# Interface mutations in a nanobody designed against the RRP5 S1 motif domain

The target was the S1 motif domain of the rRNA biogenesis protein RRP5 from *Arabidopsis thaliana*.

Target sequence: GLVTHGWITKIEKHGCFVRFYNGVQGFVPRFELGLEPGSDPDSVFHVGEVVKCRVTSAVHGTQRITLSFM

Starting nanobody, numbered sequentially along the chain: QVQLVESGGGLVQAGGSLRLSCAASGLVSIIANVAWFRRAPGKEREFVAAIHWKFGYTYYADSVKGRFTISRDHAKNTVSLQMNSLRPEDTAVYYCAASDRYLPDAELKPENFDYWGQGTRVTVSA

Here is the predicted structure of the unmutated complex.
Amino acid sequence: GLVTHGWITKIEKHGCFVRFYNGVQGFVPRFELGLEPGSDPDSVFHVGEVVKCRVTSAVHGTQRITLSFM
Amino acid sequence: QVQLVESGGGLVQAGGSLRLSCAASGLVSIIANVAWFRRAPGKEREFVAAIHWKFGYTYYADSVKGRFTISRDHAKNTVSLQMNSLRPEDTAVYYCAASDRYLPDAELKPENFDYWGQGTRVTVSA
């Protein structure tokens, strides 16, 4: 788990996309957003919001990166 | 590094069903999204459906929603497209594609997919 900061670029019901200053993007699946059950991600987060996130998976040589807000 | 092979295309009457399969091989651990695209004669490739390989979240074009179902099978390294209630306008060559990064819904476009199969033809007769 690397912990770093990025900003939300897109919010979907299945999760959020976060970009980092090196240009790399990752995906936060819905169950890693820390939401109350039944809450929609777009009611809690907004595009442009700076967020602290932990890298839960990264595949070397690709941009397949998964993240957690928890 | 990833090879994709489609199968299951054929001729079917309107109202019928067909199941397409996409077998992945090679370095399959890099796959983030798998999608189906289709190309009708004289038209550009259009998005049909996509699935997150790891998380199983699905996305559908409006024209196929409720009729088509995308699914994945990790044991067989396959992605399937179940096509029900087929219409003549579904006639196309269907392509399986994969990306090594997660893509938002609005970016599910051919130019954002790195690995492609050869295509399988689906013909839906009136």

All structures and changes in binding were predicted computationally, and none was measured experimentally.

## 1. K54D

Lys54, in the binder's CDR2, lay near another positive side chain, target Arg64. Replacing it with aspartate gave a predicted gain, and this candidate became the parent sequence. Asp54 formed a salt bridge with Arg64, so the benefit probably came from turning a repulsion into an attraction.

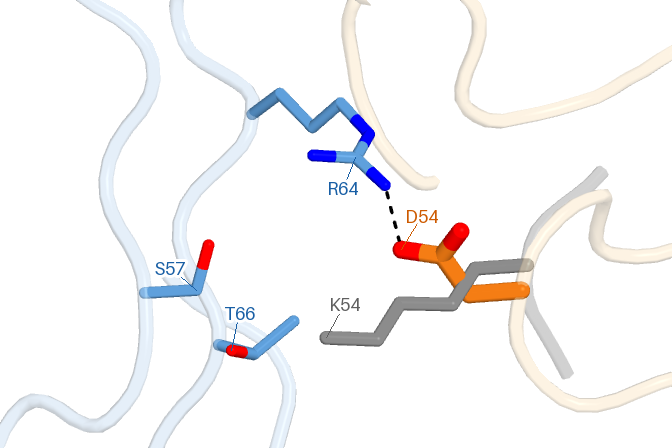
K54D beside target Ser57, Arg64 and Thr66, with the old side chain in gray, the new one in orange and target residues in blue. Only one of the repeated predictions is pictured each time, with dashes for its possible hydrogen bonds; a bond that most other predictions lack is treated as absent in the text.

## 2. I30K and H52I

This candidate changed CDR1 Ile30, which rested against target Thr62, and CDR2 His52, which touched target Phe27. Computed binding went up, and both mutations were carried forward. The new residues kept the same partners, while binder Asp100 added a backbone hydrogen bond with target Gln63, and binder Tyr102 reached target Ile65 and hydrogen-bonded to Thr66. Isoleucine may suit the nonpolar Phe27 ring better than histidine, but neither mutation was tested alone.

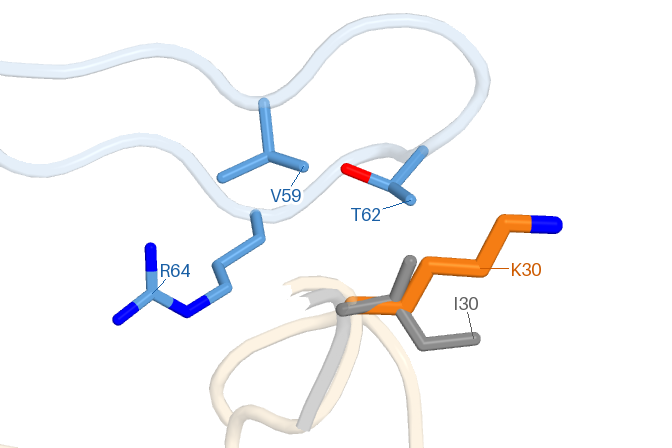
I30K with target Val59, Thr62 and Arg64.

## 3. K30S, Y57N, Y59V and D100E

These mutations spanned all three binder loops. Lys30 and CDR3 Asp100 touched target Thr62, and the Asp100 backbone paired with target Gln63 and Arg64. In CDR2, Tyr57 covered target His14, Phe27 and Pro29, while Tyr59 leaned on His14 and hydrogen-bonded to target Glu12.

Predicted binding was reduced, and the parent sequence stood. Ser30 and Glu100 still met Thr62, but the Gln63 bond was gone, Asn57 reached only His14, and Val59 had no consistent partner. Binder Asp105 also came against the similarly charged Glu12. Removal of the aromatic rings is a plausible cause, although it was not isolated.

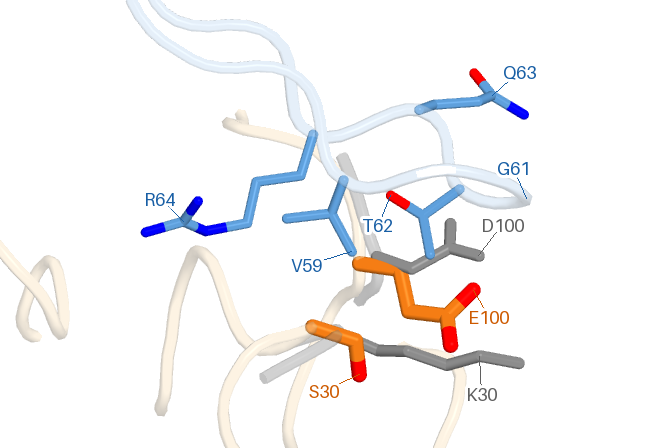
D100E and K30S with target Val59, Gly61, Thr62, Gln63 and Arg64.

## 4. D100Y

Binder Asp100, which lay along target Thr62, Gln63 and Arg64, was next mutated by itself. Predicted binding was essentially unchanged, and the tyrosine was not adopted. Tyr100 kept the Thr62 contact and the backbone bond to Arg64, though not that to Gln63. Tolerance of so different a side chain suggests that this position worked mainly through its backbone.

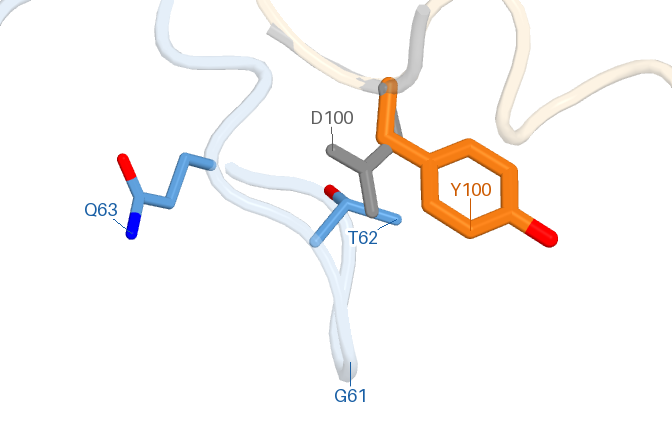
D100Y with target Gly61, Thr62 and Gln63.

## 5. Y102D and L103H

In CDR3, Tyr102 sat against target Phe27, Arg64 and Ile65 and hydrogen-bonded to Thr66, whereas its neighbour Leu103 only grazed target Phe17. Mutating both produced a large predicted loss, and the candidate was discarded. It could not be placed reliably on the target, so its contacts were unknown. A short, charged aspartate would probably be a poor substitute for a ring lying on largely nonpolar surface, though His103 may have contributed.

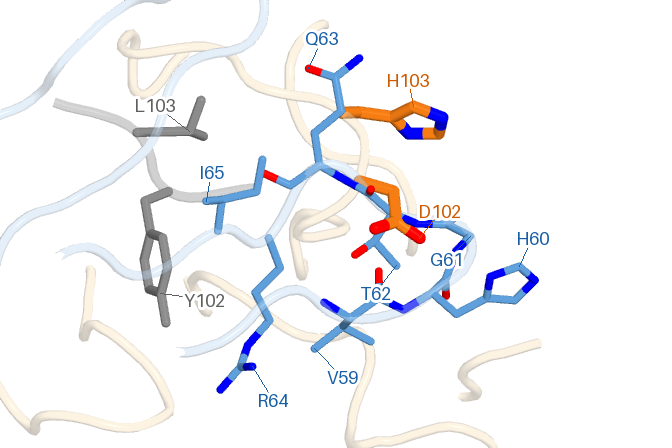
Y102D and L103H laid onto the parent's pose, with target Val59, His60, Gly61, Thr62, Gln63, Arg64 and Ile65.

## 6. K30I, D54K, D100V and A106D

Two reversions accompanied two CDR3 mutations. In the parent sequence, Lys30 and Asp100 touched target Thr62, Asp100 also paired with the target backbone, Asp54 formed the salt bridge to target Arg64, and Ala106 made no lasting contact.

The predicted effect was positive, and all four mutations entered the parent sequence. Ile30 stayed on Thr62, Val100 kept only the backbone bond to Arg64, and Lys54 again faced that arginine's positive charge. Asp106 and binder Asp105 both formed salt bridges with target Lys10, although Asp105 also neared the acidic target Glu12. The pairing with Lys10 may have outweighed the bridge surrendered at position 54, but the individual effects could not be separated.

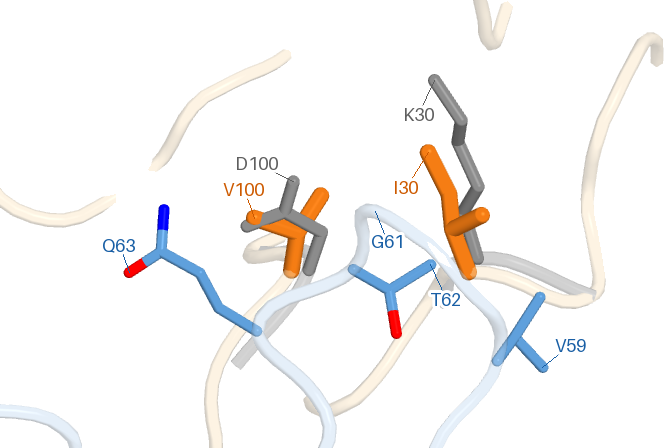
D100V and K30I with target Val59, Gly61, Thr62 and Gln63.

## 7. P104L

Pro104 of CDR3 nestled against target Lys10 and Phe17. With leucine there, computed binding fell sharply, and proline was retained. No dependable bound structure emerged. Proline's compact ring and restricted backbone may have held the loop in a shape that leucine could not maintain.

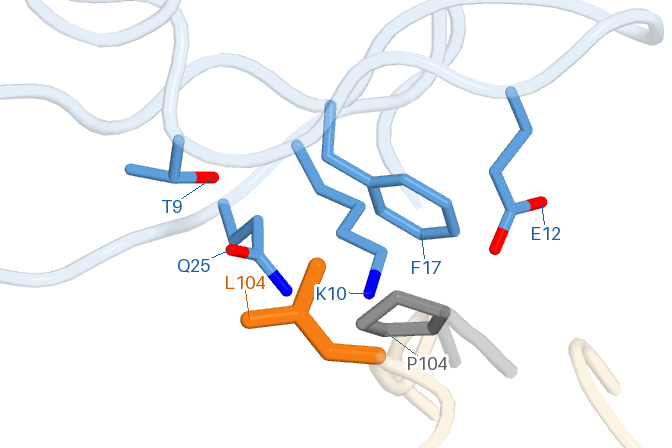
P104L with target Thr9, Lys10, Glu12, Phe17 and Gln25.

## 8. I31Y, I52L, T58Y and Y102T

Binder Ile31 and Thr58 made backbone hydrogen bonds to target Arg64 and His14, respectively. Binder Ile52 touched target Phe27, as did Tyr102, which also met target Phe17, Arg64, Ile65 and Thr66. The candidate altering all four was expected to be a much weaker binder and was dropped. Its position on the target was uncertain. Threonine probably could not span the surface covered by Tyr102, but any of the other mutations could share the blame.

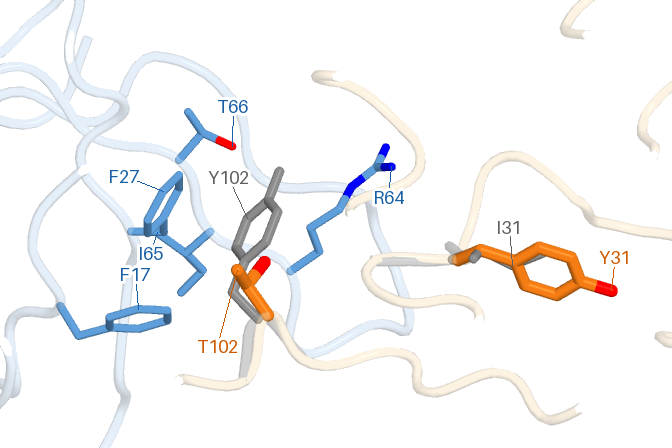
Y102T and I31Y with target Phe17, Phe27, Arg64, Ile65 and Thr66.

## 9. R101N

Arg101 of CDR3 lay against target Gln63. Shortening it to asparagine greatly reduced predicted binding, so arginine stayed. Asn101 touched target Gln25 instead. Binder Ser29 and Ile31 lost their backbone hydrogen bonds to target Arg64 as Ile30 acquired one, and binder Lys54 left Arg64 for target Ser57. The mutation seemed to act beyond its own site, disturbing how CDR1 held Arg64.

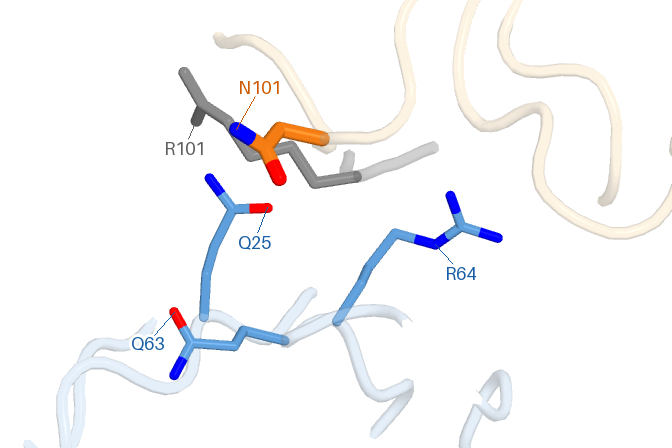
R101N with target Gln25, Gln63 and Arg64.

## 10. A32G

This mutation removed the methyl group of CDR1 Ala32, which abutted target Arg64. A large predicted loss followed, leaving the parent sequence in place. Gly32 scarcely reached Arg64, and although binder Ile30 gained a backbone bond to that residue, Val100 lost its own. Binder Phe55 also parted from target Phe31. The methyl group may have helped seat Arg64, and glycine may have loosened the loop.

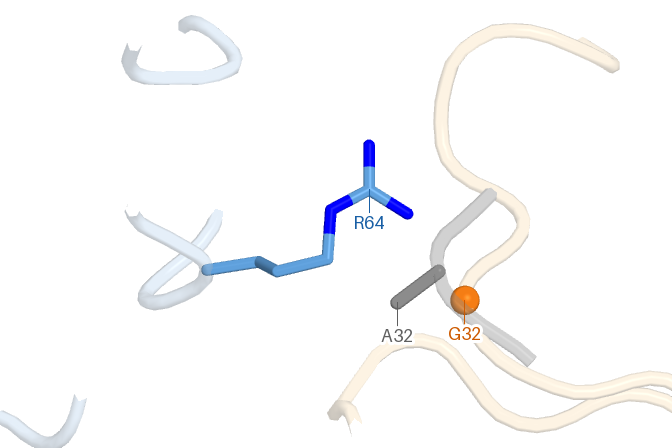
A32G with target Arg64.

## 11. F55D and Y57H

In CDR2, Phe55 covered target Phe27, Pro29, Phe31 and Thr66, and Tyr57 covered target His14, Phe27 and Pro29. The predicted effect of replacing both was strongly negative, and neither mutation was kept. The complex could not be modelled with confidence. Burying aspartate against this hydrophobic patch would probably be costly, although the histidine's share remained unknown.

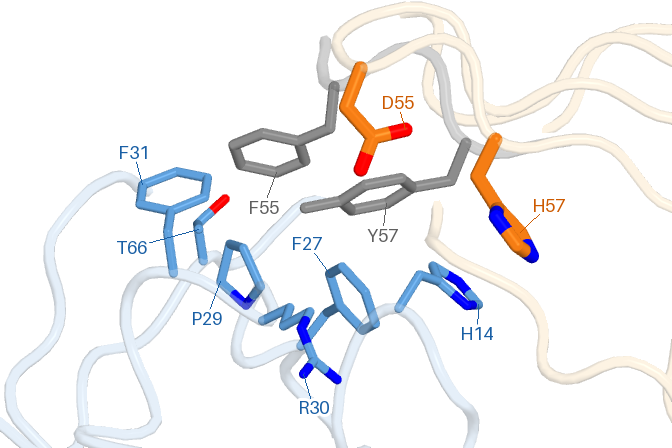
Y57H and F55D with target His14, Phe27, Pro29, Arg30, Phe31 and Thr66.

## 12. Y102L

Leucine replaced binder Tyr102, which touched target Phe17, Phe27, Arg64 and Ile65 and hydrogen-bonded to Thr66. Computed binding went down steeply, and the candidate was set aside. Leu102 reached only Phe27 and Arg64, and binder Val100 lost its backbone pairing with Arg64. Hydrophobicity alone was apparently insufficient without tyrosine's reach, flat ring and hydroxyl group.

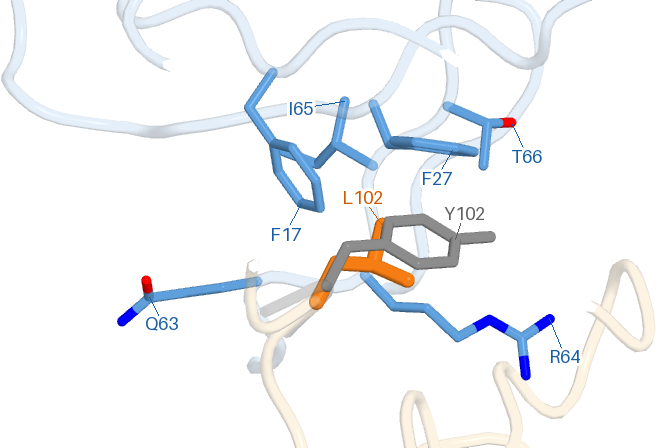
Y102L with target Phe17, Phe27, Gln63, Arg64, Ile65 and Thr66.

## 13. F55L and D105R

Binder Phe55 occupied the hydrophobic patch around target Phe27, while CDR3 Asp105 formed a salt bridge with target Lys10 and a backbone hydrogen bond to target Glu12. Together the mutations brought a large predicted loss and were not carried forward. Leu55 kept target Phe27 and Pro29 but missed Phe31 and Thr66, and Arg105 kept only the backbone bond. Poorer coverage of the patch, loss of the salt bridge, or both could account for the result.

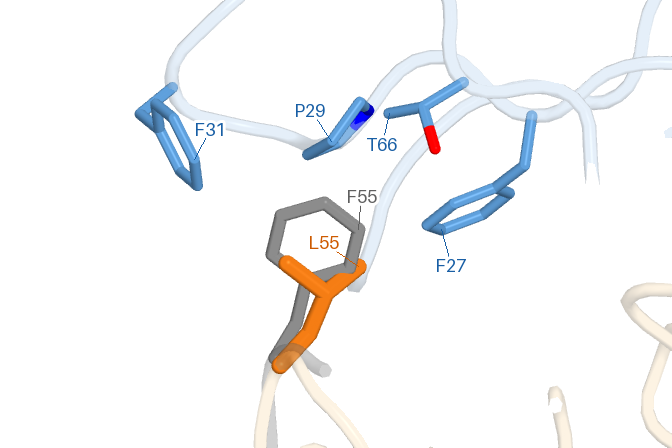
F55L with target Phe27, Pro29, Phe31 and Thr66.

## 14. R101Y

Binder Arg101, the neighbour of target Gln63, was exchanged for tyrosine. Predicted binding was much reduced, and the parent sequence was retained. Tyr101 touched both Gln63 and target Gln25, yet the CDR1 backbone bonds to target Arg64 again shifted from Ser29 and Ile31 to Ile30. Since small and large neutral replacements behaved alike, arginine's charge or flexible length may have mattered more than contact with Gln63 itself.

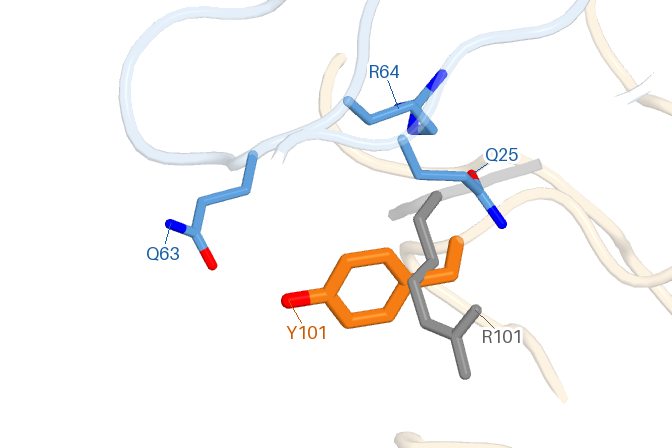
R101Y with target Gln25, Gln63 and Arg64.

## 15. A32V

Binder Ala32, next to target Arg64, was enlarged to valine. This candidate was expected to bind far more weakly and was not kept. Val32 still touched Arg64, but binder Ile31 lost its backbone bond to that residue and binder Tyr102 lost contact with it. Taken with the glycine result, this suggested a space closely fitted to a methyl group.

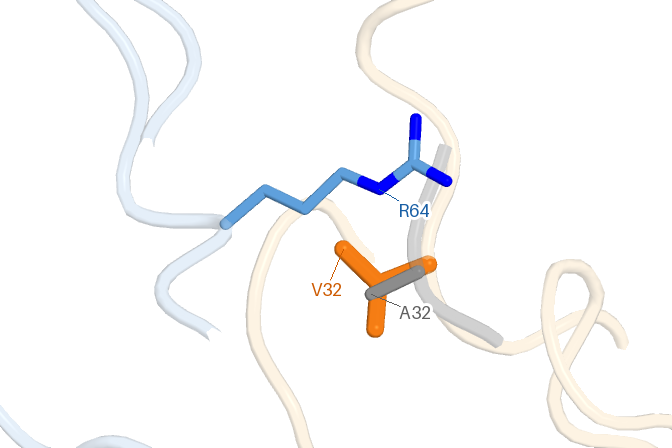
A32V with target Arg64.

## 16. Y102R

Arginine was substituted for binder Tyr102, which bridged target Phe17 and Phe27 and the strand from Arg64 to Thr66. The result was a large predicted loss, so tyrosine remained. No trustworthy binding arrangement was obtained. Arginine, like leucine, lacks the aromatic ring, and its charge may also have been unwelcome beside Arg64.

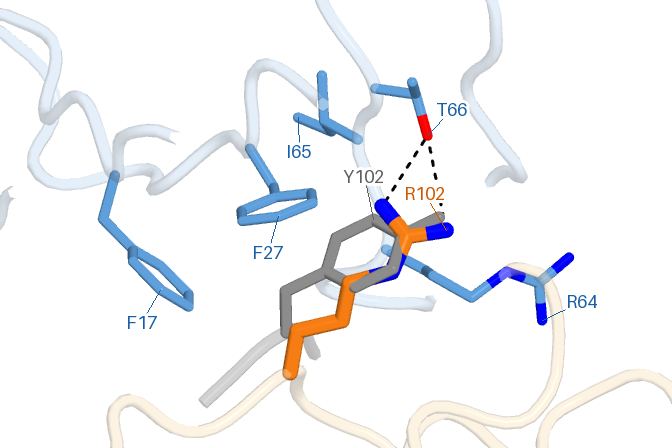
Y102R with target Phe17, Phe27, Arg64, Ile65 and Thr66.

## 17. Y57F

This mutation removed the hydroxyl group of CDR2 Tyr57, which lay on target His14, Phe27 and Pro29. Predicted binding improved, and the candidate became the parent sequence. Phe57 kept those partners and extended to target Arg30 and Phe31. Elsewhere, binder Ile30 met target His60 and Tyr102 settled against target Thr66, while Arg101 left target Gln63. The less polar ring probably fitted the hydrophobic patch more closely.

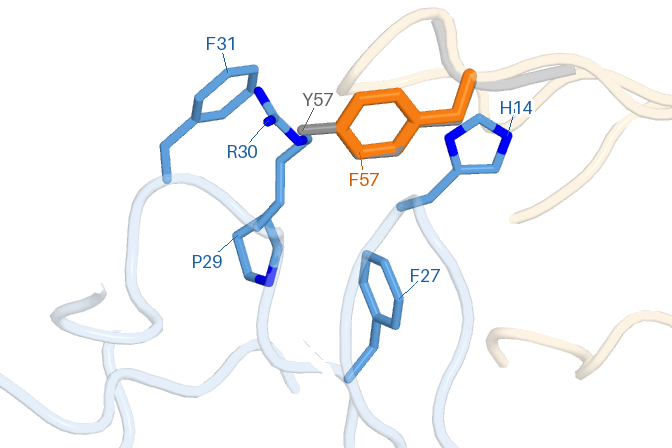
Y57F with target His14, Phe27, Pro29, Arg30 and Phe31.

## 18. D106Y

Tyrosine replaced CDR3 Asp106, which in the current parent only brushed target Lys10. Computed binding went down, and aspartate was retained. Tyr106 rested against Lys10, binder Ile30 moved from target His60 to Thr62, and binder Arg101 regained target Gln63. These contacts did not readily explain the loss, although a negative charge near Lys10 may have helped even without a steady salt bridge.

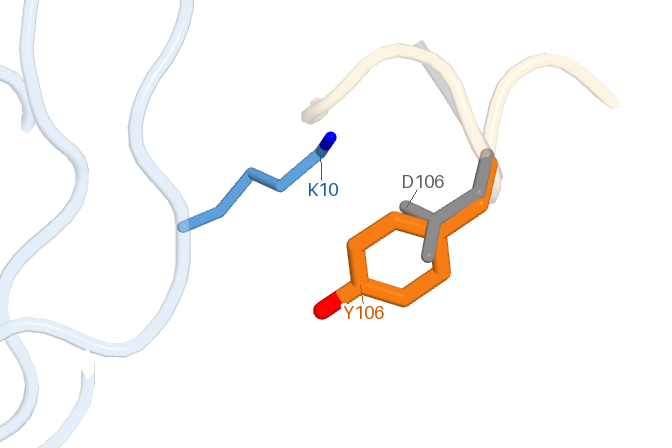
D106Y with target Lys10.

## The final design and the target's preferences

Candidate 17 was the best overall, with a large predicted gain over the starting nanobody. It carried H52I, Y57F, D100V and A106D, positions 30 and 54 having reverted, and its interface was modelled with confidence.

Final sequence: QVQLVESGGGLVQAGGSLRLSCAASGLVSIIANVAWFRRAPGKEREFVAAIIWKFGFTYYADSVKGRFTISRDHAKNTVSLQMNSLRPEDTAVYYCAASVRYLPDDELKPENFDYWGQGTRVTVSA

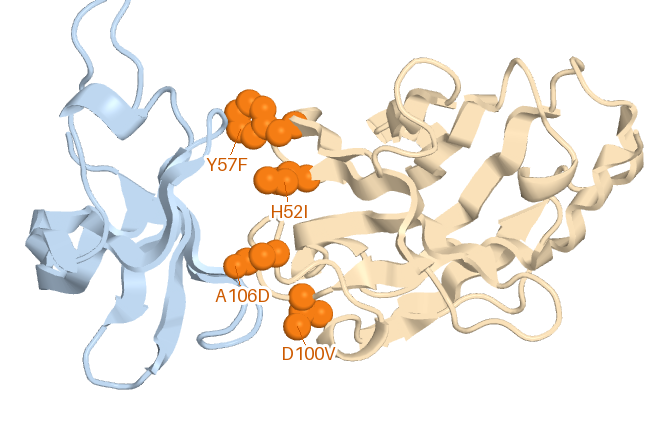
The final complex, with the target in pale blue, the binder in pale orange and side chains that differ from the start as orange spheres.

The predictions favored aromatic coverage of the surface around target Phe27. Binder Phe55 and Phe57 shared the patch extending to target Pro29 and Phe31, with Ile52 alongside and Tyr59 reaching target Glu12 and His14. Among these, only the preference for phenylalanine over tyrosine at 57 was isolated. Binder Tyr102 linked the patch to the target strand from Arg64 to Thr66, and neither leucine nor arginine could stand in for it.

They also favored an undisturbed setting for target Arg64, which was held by backbone hydrogen bonds from binder Ser29, Ile31 and Val100. This appeared to need alanine at 32 and arginine at 101, whereas position 100 accepted varied side chains. Near target Lys10, the preferred binder residues were proline at 104 and aspartate at 106, and probably at 105 too. Aspartate at 54, facing Arg64, gave a predicted gain by itself but was not retested in the final design.

The changes to avoid, on these predictions, were smaller or charged replacements for the aromatic residues, a change of size at 32, replacement of Arg101 or Pro104, and removal of negative charge near target Lys10.